Side chain changes in a minibinder for Immunity protein 63

The target is Immunity protein 63 from Nocardia, or possibly one domain of it. The site is a mostly helical surface with neighbouring loops, where acidic side chains lie beside hydrophobic ones.

Target sequence: MRAMRSRDEVTHRIDEVFAGSQPLTEDELAPPSIEAPYVIAHFHGRSRADIDRSSFLPSLHMEDFAYMTAGAVEYYLPAVLKLMLIPPYDFELWIHLSGFLGSARRDDETTLRGLRPAQHAAIADWLELLSREIDEGIGFERKDAVKLARLYRRLANAAA

The starting minibinder, 91 residues long: GIMTRRQFILKLIEIAKDAKAKYQALAAANGGEPEPEAYKELDEEVARRVAPLIKQFLSQNPEDKGDLYITFLQKEIKKGRILEYVVQMNV

This is the structural model for those sequences.
């Protein structure tokens, strides 16, 4: 429909489509696994509003998302998407976040594939914004953002 | 045991911290930036530490072949730019 959304429009849409989540208990953060204690140690009791550059280390904390429940991903992901939009753009965050988002290519990735079509569309809009806004450099190739945007657009349009 | 992705990342962080310290020492000794040959030698040293770590991780986690982050690291090693990446890591 319309091709181009502004940063403010993208941010607003993310807030709208992810608005419905609640603070999570330990059991709602991560299913039992060898990695679950790390997820719980960092995220239990942490509001998504408290995620910022000083508290969120991409190389460590983006990995935790791979072990979260679908509910925890839905709760925390919007904060990380918005963190990425704050200039100057953090290529380290981009590398890890795009890697996580790309896991939705796998048919068994139920947390990201289980998001609602509107949420998938918001992520696609976010990726399109980034493909326009971030200069190519170490860790960022514009074609990767474009490919991921196509993936999330397909997920948004697919019958459930 | 089997190396998890977290253990891989933690080992990579150790290498990065060591490389940052060495880079900073080389830069300080040369008035701001390392000598080109010293920079190249450090890049090769980092590659020799990271490449086997990637190989071990993928041998134990074959489903992660093609992972975007692992692929990125392999490309930077091939291009002789792994040092540039690890000194910029937010760790």

In the starting model, the binder's first helix lies against target Glu35, Tyr38, Ser59, Leu60, Glu63 and Asp64. Its third helix meets target Ile95, His96, Ile138 and Gly139, and its fourth reaches Phe91 and Glu92. All structures and binding effects here are computed, not measured, and may be mistaken.

Round 1 makes R6E, and predicted affinity is far lower than for the start. In the first helix, binder Arg6 forms salt bridges with target Glu35 and Asp64 and rests against Tyr38. With glutamate there, the binder cannot be placed reliably, probably because like charges now face each other. The start remains the running best.

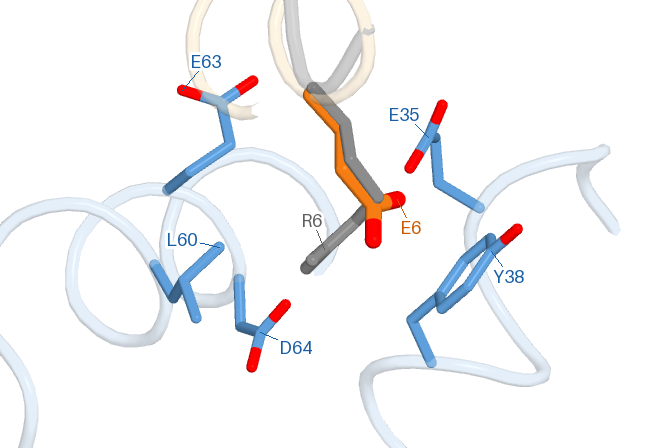
R6E overlaid on the earlier pose, with the old side chain gray, the new one orange, and target Glu35, Tyr38, Leu60, Glu63 and Asp64 blue. Throughout, dashed lines are the polar contacts of just the one model drawn; the text goes by what most predictions agree on, which may be fewer bonds.

In round 2, E76M improves the modelled interface. Binder Glu76, in the third helix, only grazes target Ile138, whereas methionine packs against it. A flexible nonpolar chain plausibly suits isoleucine better than a carboxylate does. Binder Lys79 also reaches Ile138, while binder Gln88 leaves target Phe91. E76M is carried forward.

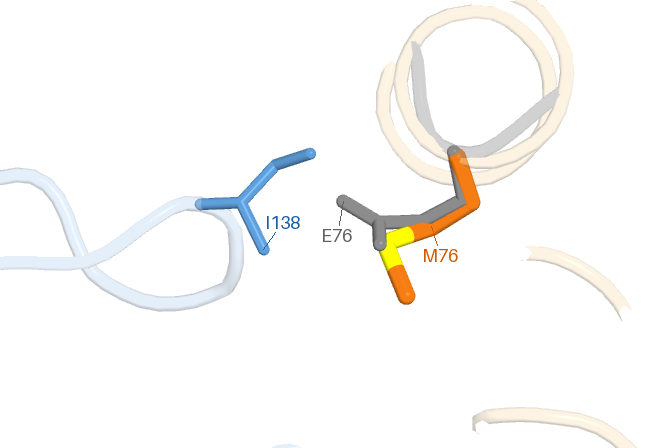
E76M beside target Ile138, with the old binder overlaid on the new pose.

Round 3 tries K75R, with essentially no change in predicted affinity. Binder Lys75, in the third helix, leans on target Ile138, and arginine instead forms a salt bridge with target Glu141. The two interactions may be worth about the same, and lysine stays.

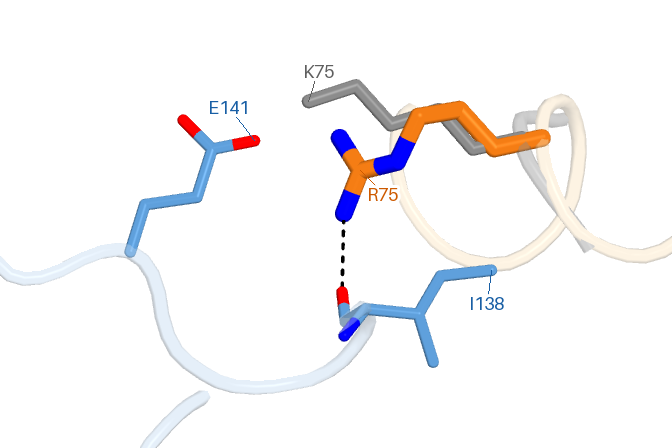
K75R with target Ile138 and Glu141.

With F72W in round 4, predicted affinity is lower. Binder Phe72, also in the third helix, sits against target Ile95, Ile138 and Gly139. Tryptophan keeps these partners and adds Phe91, but binder Lys79 loses its contact with Ile138. The larger ring may fit less comfortably despite reaching further, and it is not kept.

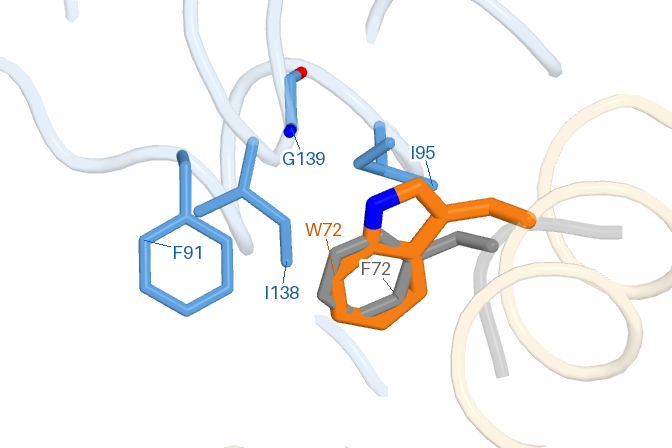
F72W among target Phe91, Ile95, Ile138 and Gly139.

Round 5 introduces K75Y, and the modelled interface deteriorates. Tyrosine lies against target Ile138 as lysine does. Elsewhere, binder Leu68 and Val91 pick up target Ile95 and Leu57 respectively, while binder Ile13 and Lys79 lose target Leu60 and Ile138. The rigid ring may force a poor exchange of contacts, so the running best stands.

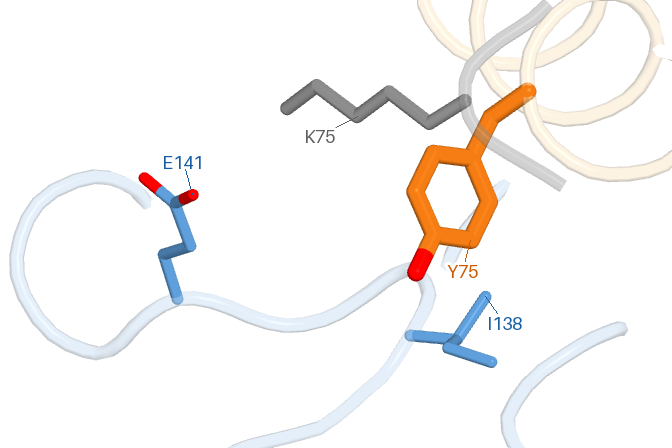
K75Y near target Ile138 and Glu141.

F72N, in round 6, lowers predicted affinity. The small, polar asparagine only brushes the patch that the phenyl ring covers, and the binder shifts. Among other changes, binder Asp67 gains a salt bridge to target Arg106, while binder Tyr85 loses its hydrogen bond to target Glu92. The new contacts apparently cannot replace the lost hydrophobic packing.

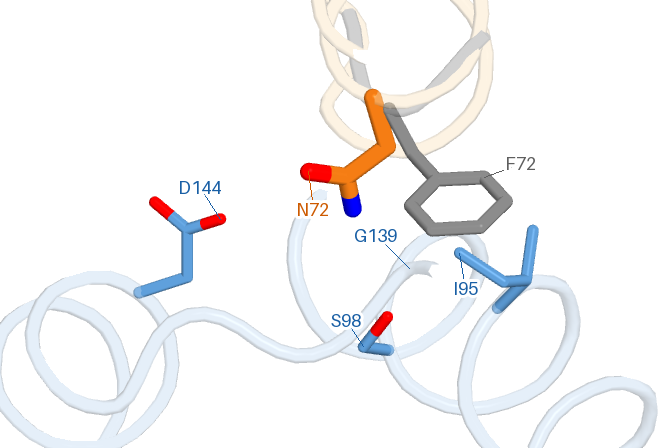
F72N with target Ile95, Ser98, Gly139 and Asp144, the old binder overlaid on the new pose.

Round 7 tests I13H and leaves predicted affinity about level. Binder Ile13, in the first helix, touches target Leu60. Histidine preserves that contact and adds a hydrogen bond to target Ser59, which may merely repay the cost of taking polar groups out of water. Isoleucine remains.

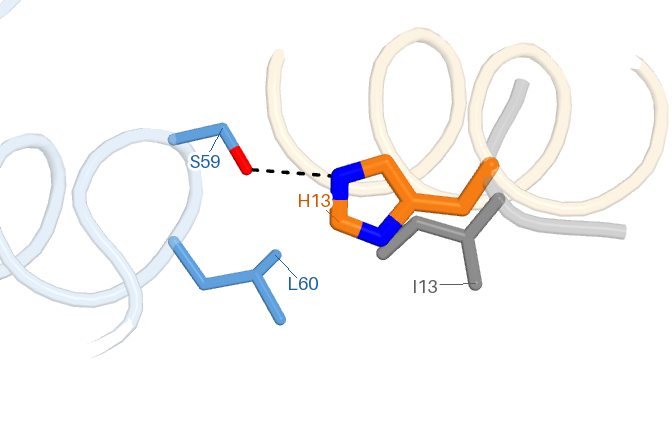
I13H next to target Ser59 and Leu60.

In round 8 the mutation is F72D, and the modelled interface deteriorates sharply. Aspartate hardly reaches target Ile95 and Gly139 and no longer meets Ile138. Binder Tyr85 parts from target Glu92, although binder Met89 and Asn90 engage it instead. Removing the ring and placing a charge by a hydrophobic patch is probably a double penalty, which would explain why this fares worse than neutral asparagine.

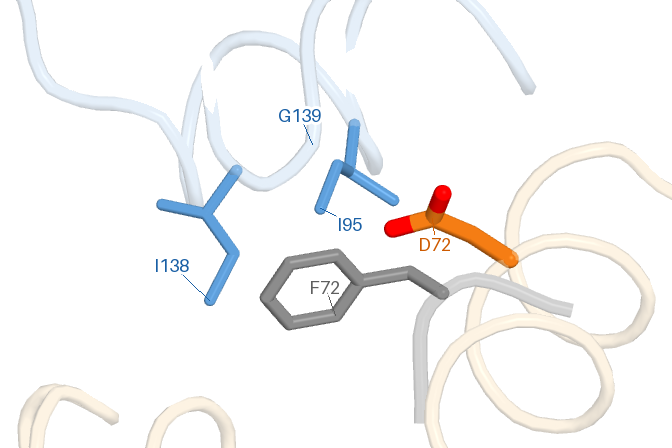
F72D facing target Ile95 and Gly139.

Round 9 brings R5A, for which predicted affinity is lower. Binder Arg5, in the first helix, lies along target Glu63 and forms a salt bridge with it. Alanine is uncharged and makes only glancing contact with Glu63 and Tyr67. A new backbone hydrogen bond between binder Asn90 and target Glu92 seems insufficient compensation, and arginine stays.

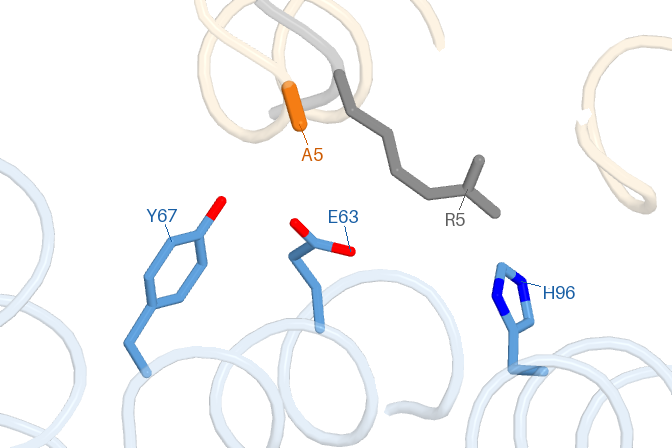
R5A with target Glu63, Tyr67 and His96.

K79Y in round 10 makes little difference to the modelled interface. At this third-helix position, lysine and tyrosine both rest on target Ile138. The ring seems to offer nothing beyond what lysine's carbon chain supplies, and it is not adopted.

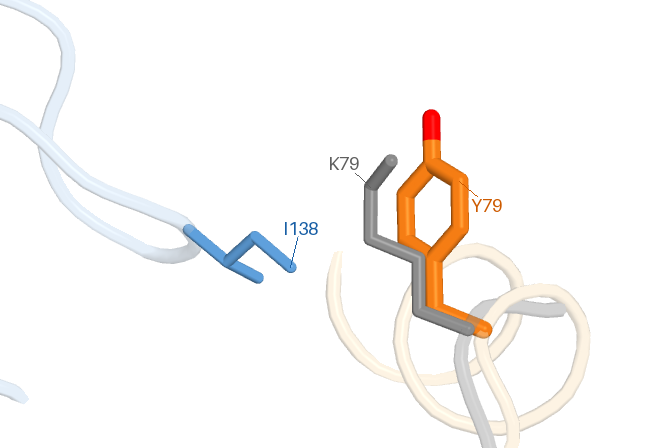
K79Y beside target Ile138.

Round 11 makes Y85R, and predicted affinity holds roughly steady. Binder Tyr85, in the fourth helix, packs against target Glu92 and hydrogen bonds to it. Arginine keeps the packing and substitutes a salt bridge, while binder Tyr69 gains contacts with target Ser59 and Glu92. Either arrangement appears to serve, and the running best is unchanged.

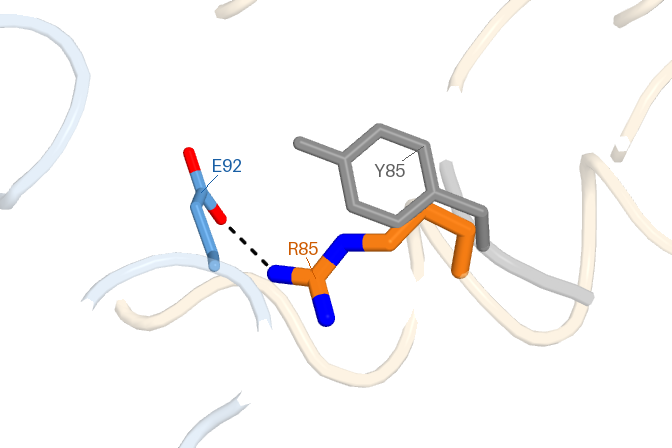
Y85R next to target Glu92.

With R6F in round 12, the modelled interface deteriorates. Phenylalanine spreads across target Glu35, Tyr38, Leu60, Glu63 and Tyr67, but arginine's salt bridges are gone, and binder Ile9 loses target Leu60. Together with R6E, this suggests that charge matters here: positive ranks above neutral, and negative fares worst.

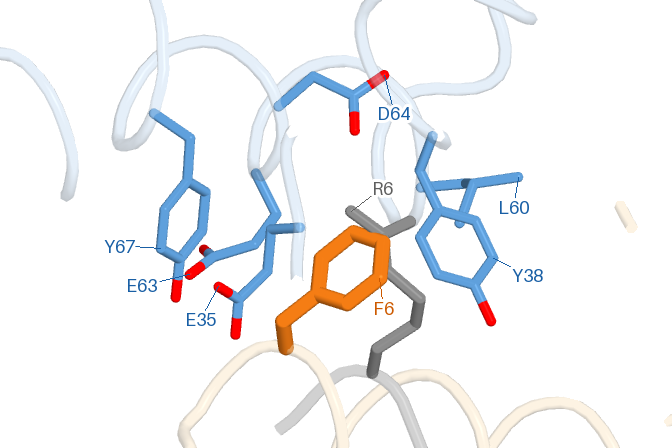
R6F among target Glu35, Tyr38, Leu60, Glu63, Asp64 and Tyr67.

Round 13 tries Y69L, and predicted affinity is higher. Both side chains reach from the third helix to target Ile95 and His96. With leucine, binder Arg6, Ile9 and Leu68 gain packing against target Glu35, Glu63 and Ser98 respectively. Meanwhile binder Ile9 and Ile13 lose target Leu60, and binder Phe72 loses target Ile138. The smaller nonpolar residue may seat more easily, though these mixed changes give no clear explanation. Y69L joins E76M in the running best.

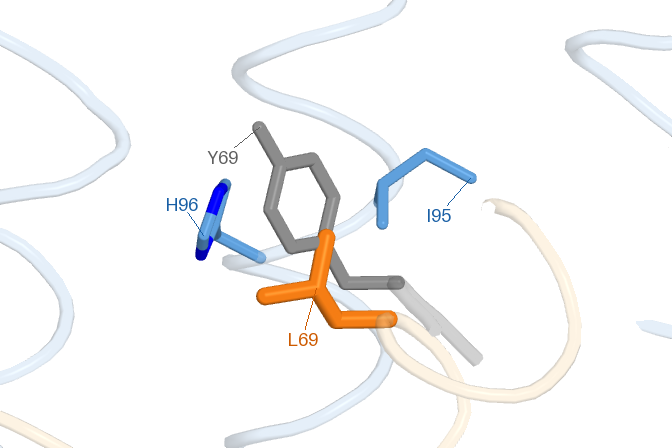
Y69L against target Ile95 and His96.

Y85A, in round 14, leaves predicted affinity much the same. In the running best, binder Tyr85 lies against target Phe91 and Glu92, whereas alanine only skims Phe91 and Ile138. Binder Phe72 regains target Ile138 as binder Arg81 loses it. Tyrosine stays, but the tolerance of both arginine and alanine suggests that it contributes little overall.

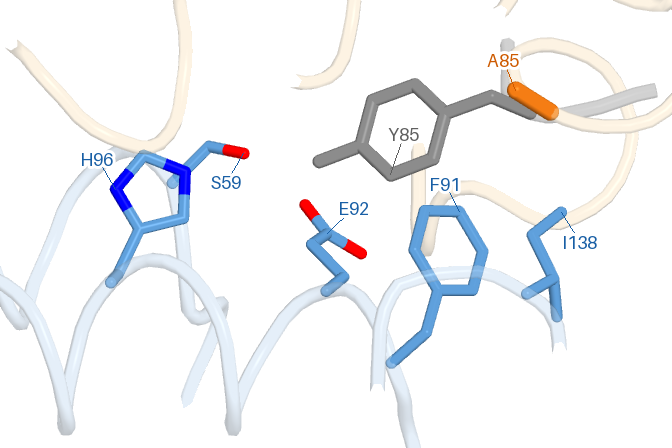
Y85A with target Ser59, Phe91, Glu92, His96 and Ile138.

Round 15 introduces M89Y, and predicted affinity is much lower. Binder Met89, in a loop, touches target Glu92, and tyrosine reaches Ser59 as well. Binder Arg81 and Tyr85 lose target Ile138 and Glu92 respectively, while binder Ile13 and Phe72 recover target Leu60 and Ile138. The stiff ring may be hard to accommodate, but the contacts do not account for so large a drop. Methionine is retained.

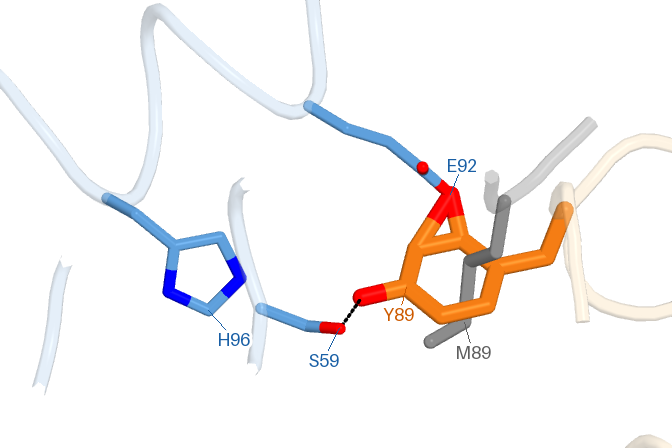
M89Y near target Ser59, Glu92 and His96.

In round 16, D64R improves the modelled interface. This is the binder's own Asp64, in a loop, and neither it nor the arginine makes a lasting contact with the target. The only contact gained is between binder Ile13 and target Leu60. A more positive binder may be drawn to the acidic site from a distance, although the contacts cannot establish this. D64R is carried forward.

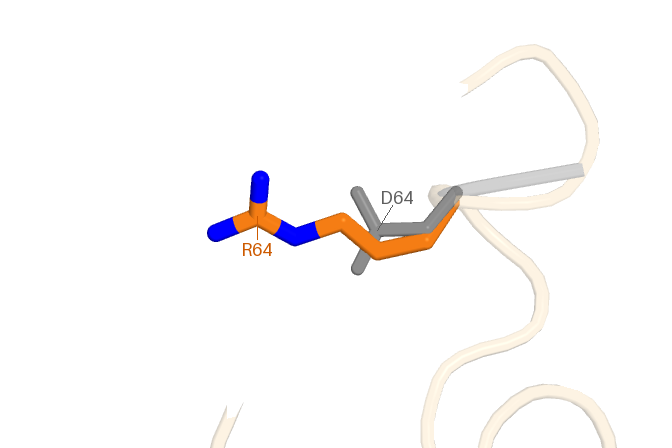
D64R in the binder, with no target residue near enough to be drawn.

The best design of the series is D64R+Y69L+E76M. Its predicted affinity is far higher than that of the start, and its interface is modelled with confidence.

Its sequence: GIMTRRQFILKLIEIAKDAKAKYQALAAANGGEPEPEAYKELDEEVARRVAPLIKQFLSQNPERKGDLLITFLQKMIKKGRILEYVVQMNV

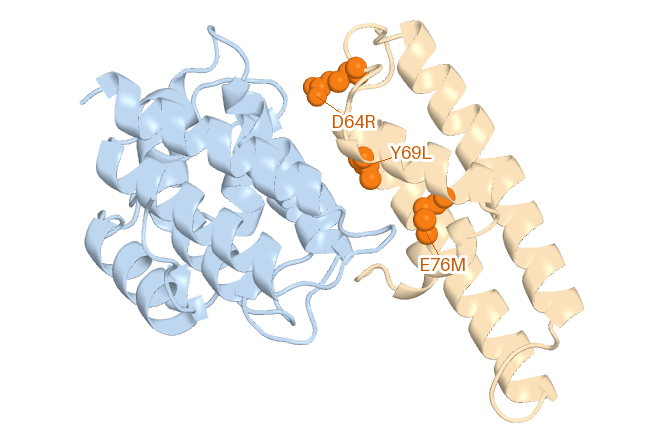
The whole complex, with the target pale blue, the binder pale orange and the side chains of D64R+Y69L+E76M as orange spheres.

The predictions favor a binder that brings positive charge to this target's acidic residues and nonpolar side chains to its hydrophobic patch. In the first helix, that means arginine at position 5 for target Glu63 and at position 6 for target Glu35 and Asp64, with binder Ile9, Leu10 and Ile13 packing nearby. In the third helix, it means leucine at 69 against target Ile95 and His96, phenylalanine at 72 against Ile95, Ile138 and Gly139, and methionine at 76 against Ile138. In the binder's loops, arginine is favored over aspartate at 64, and methionine over tyrosine at 89.

Binder positions 13, 79 and 85 tolerate the replacements tried, and 75 accepts lysine or arginine, so an added hydrogen bond or salt bridge need not raise predicted affinity. The models argue against removing either first-helix arginine, placing tyrosine at 75, or making position 72 larger or polar. They argue most strongly against an acidic residue at 6 or 72 and tyrosine at 89.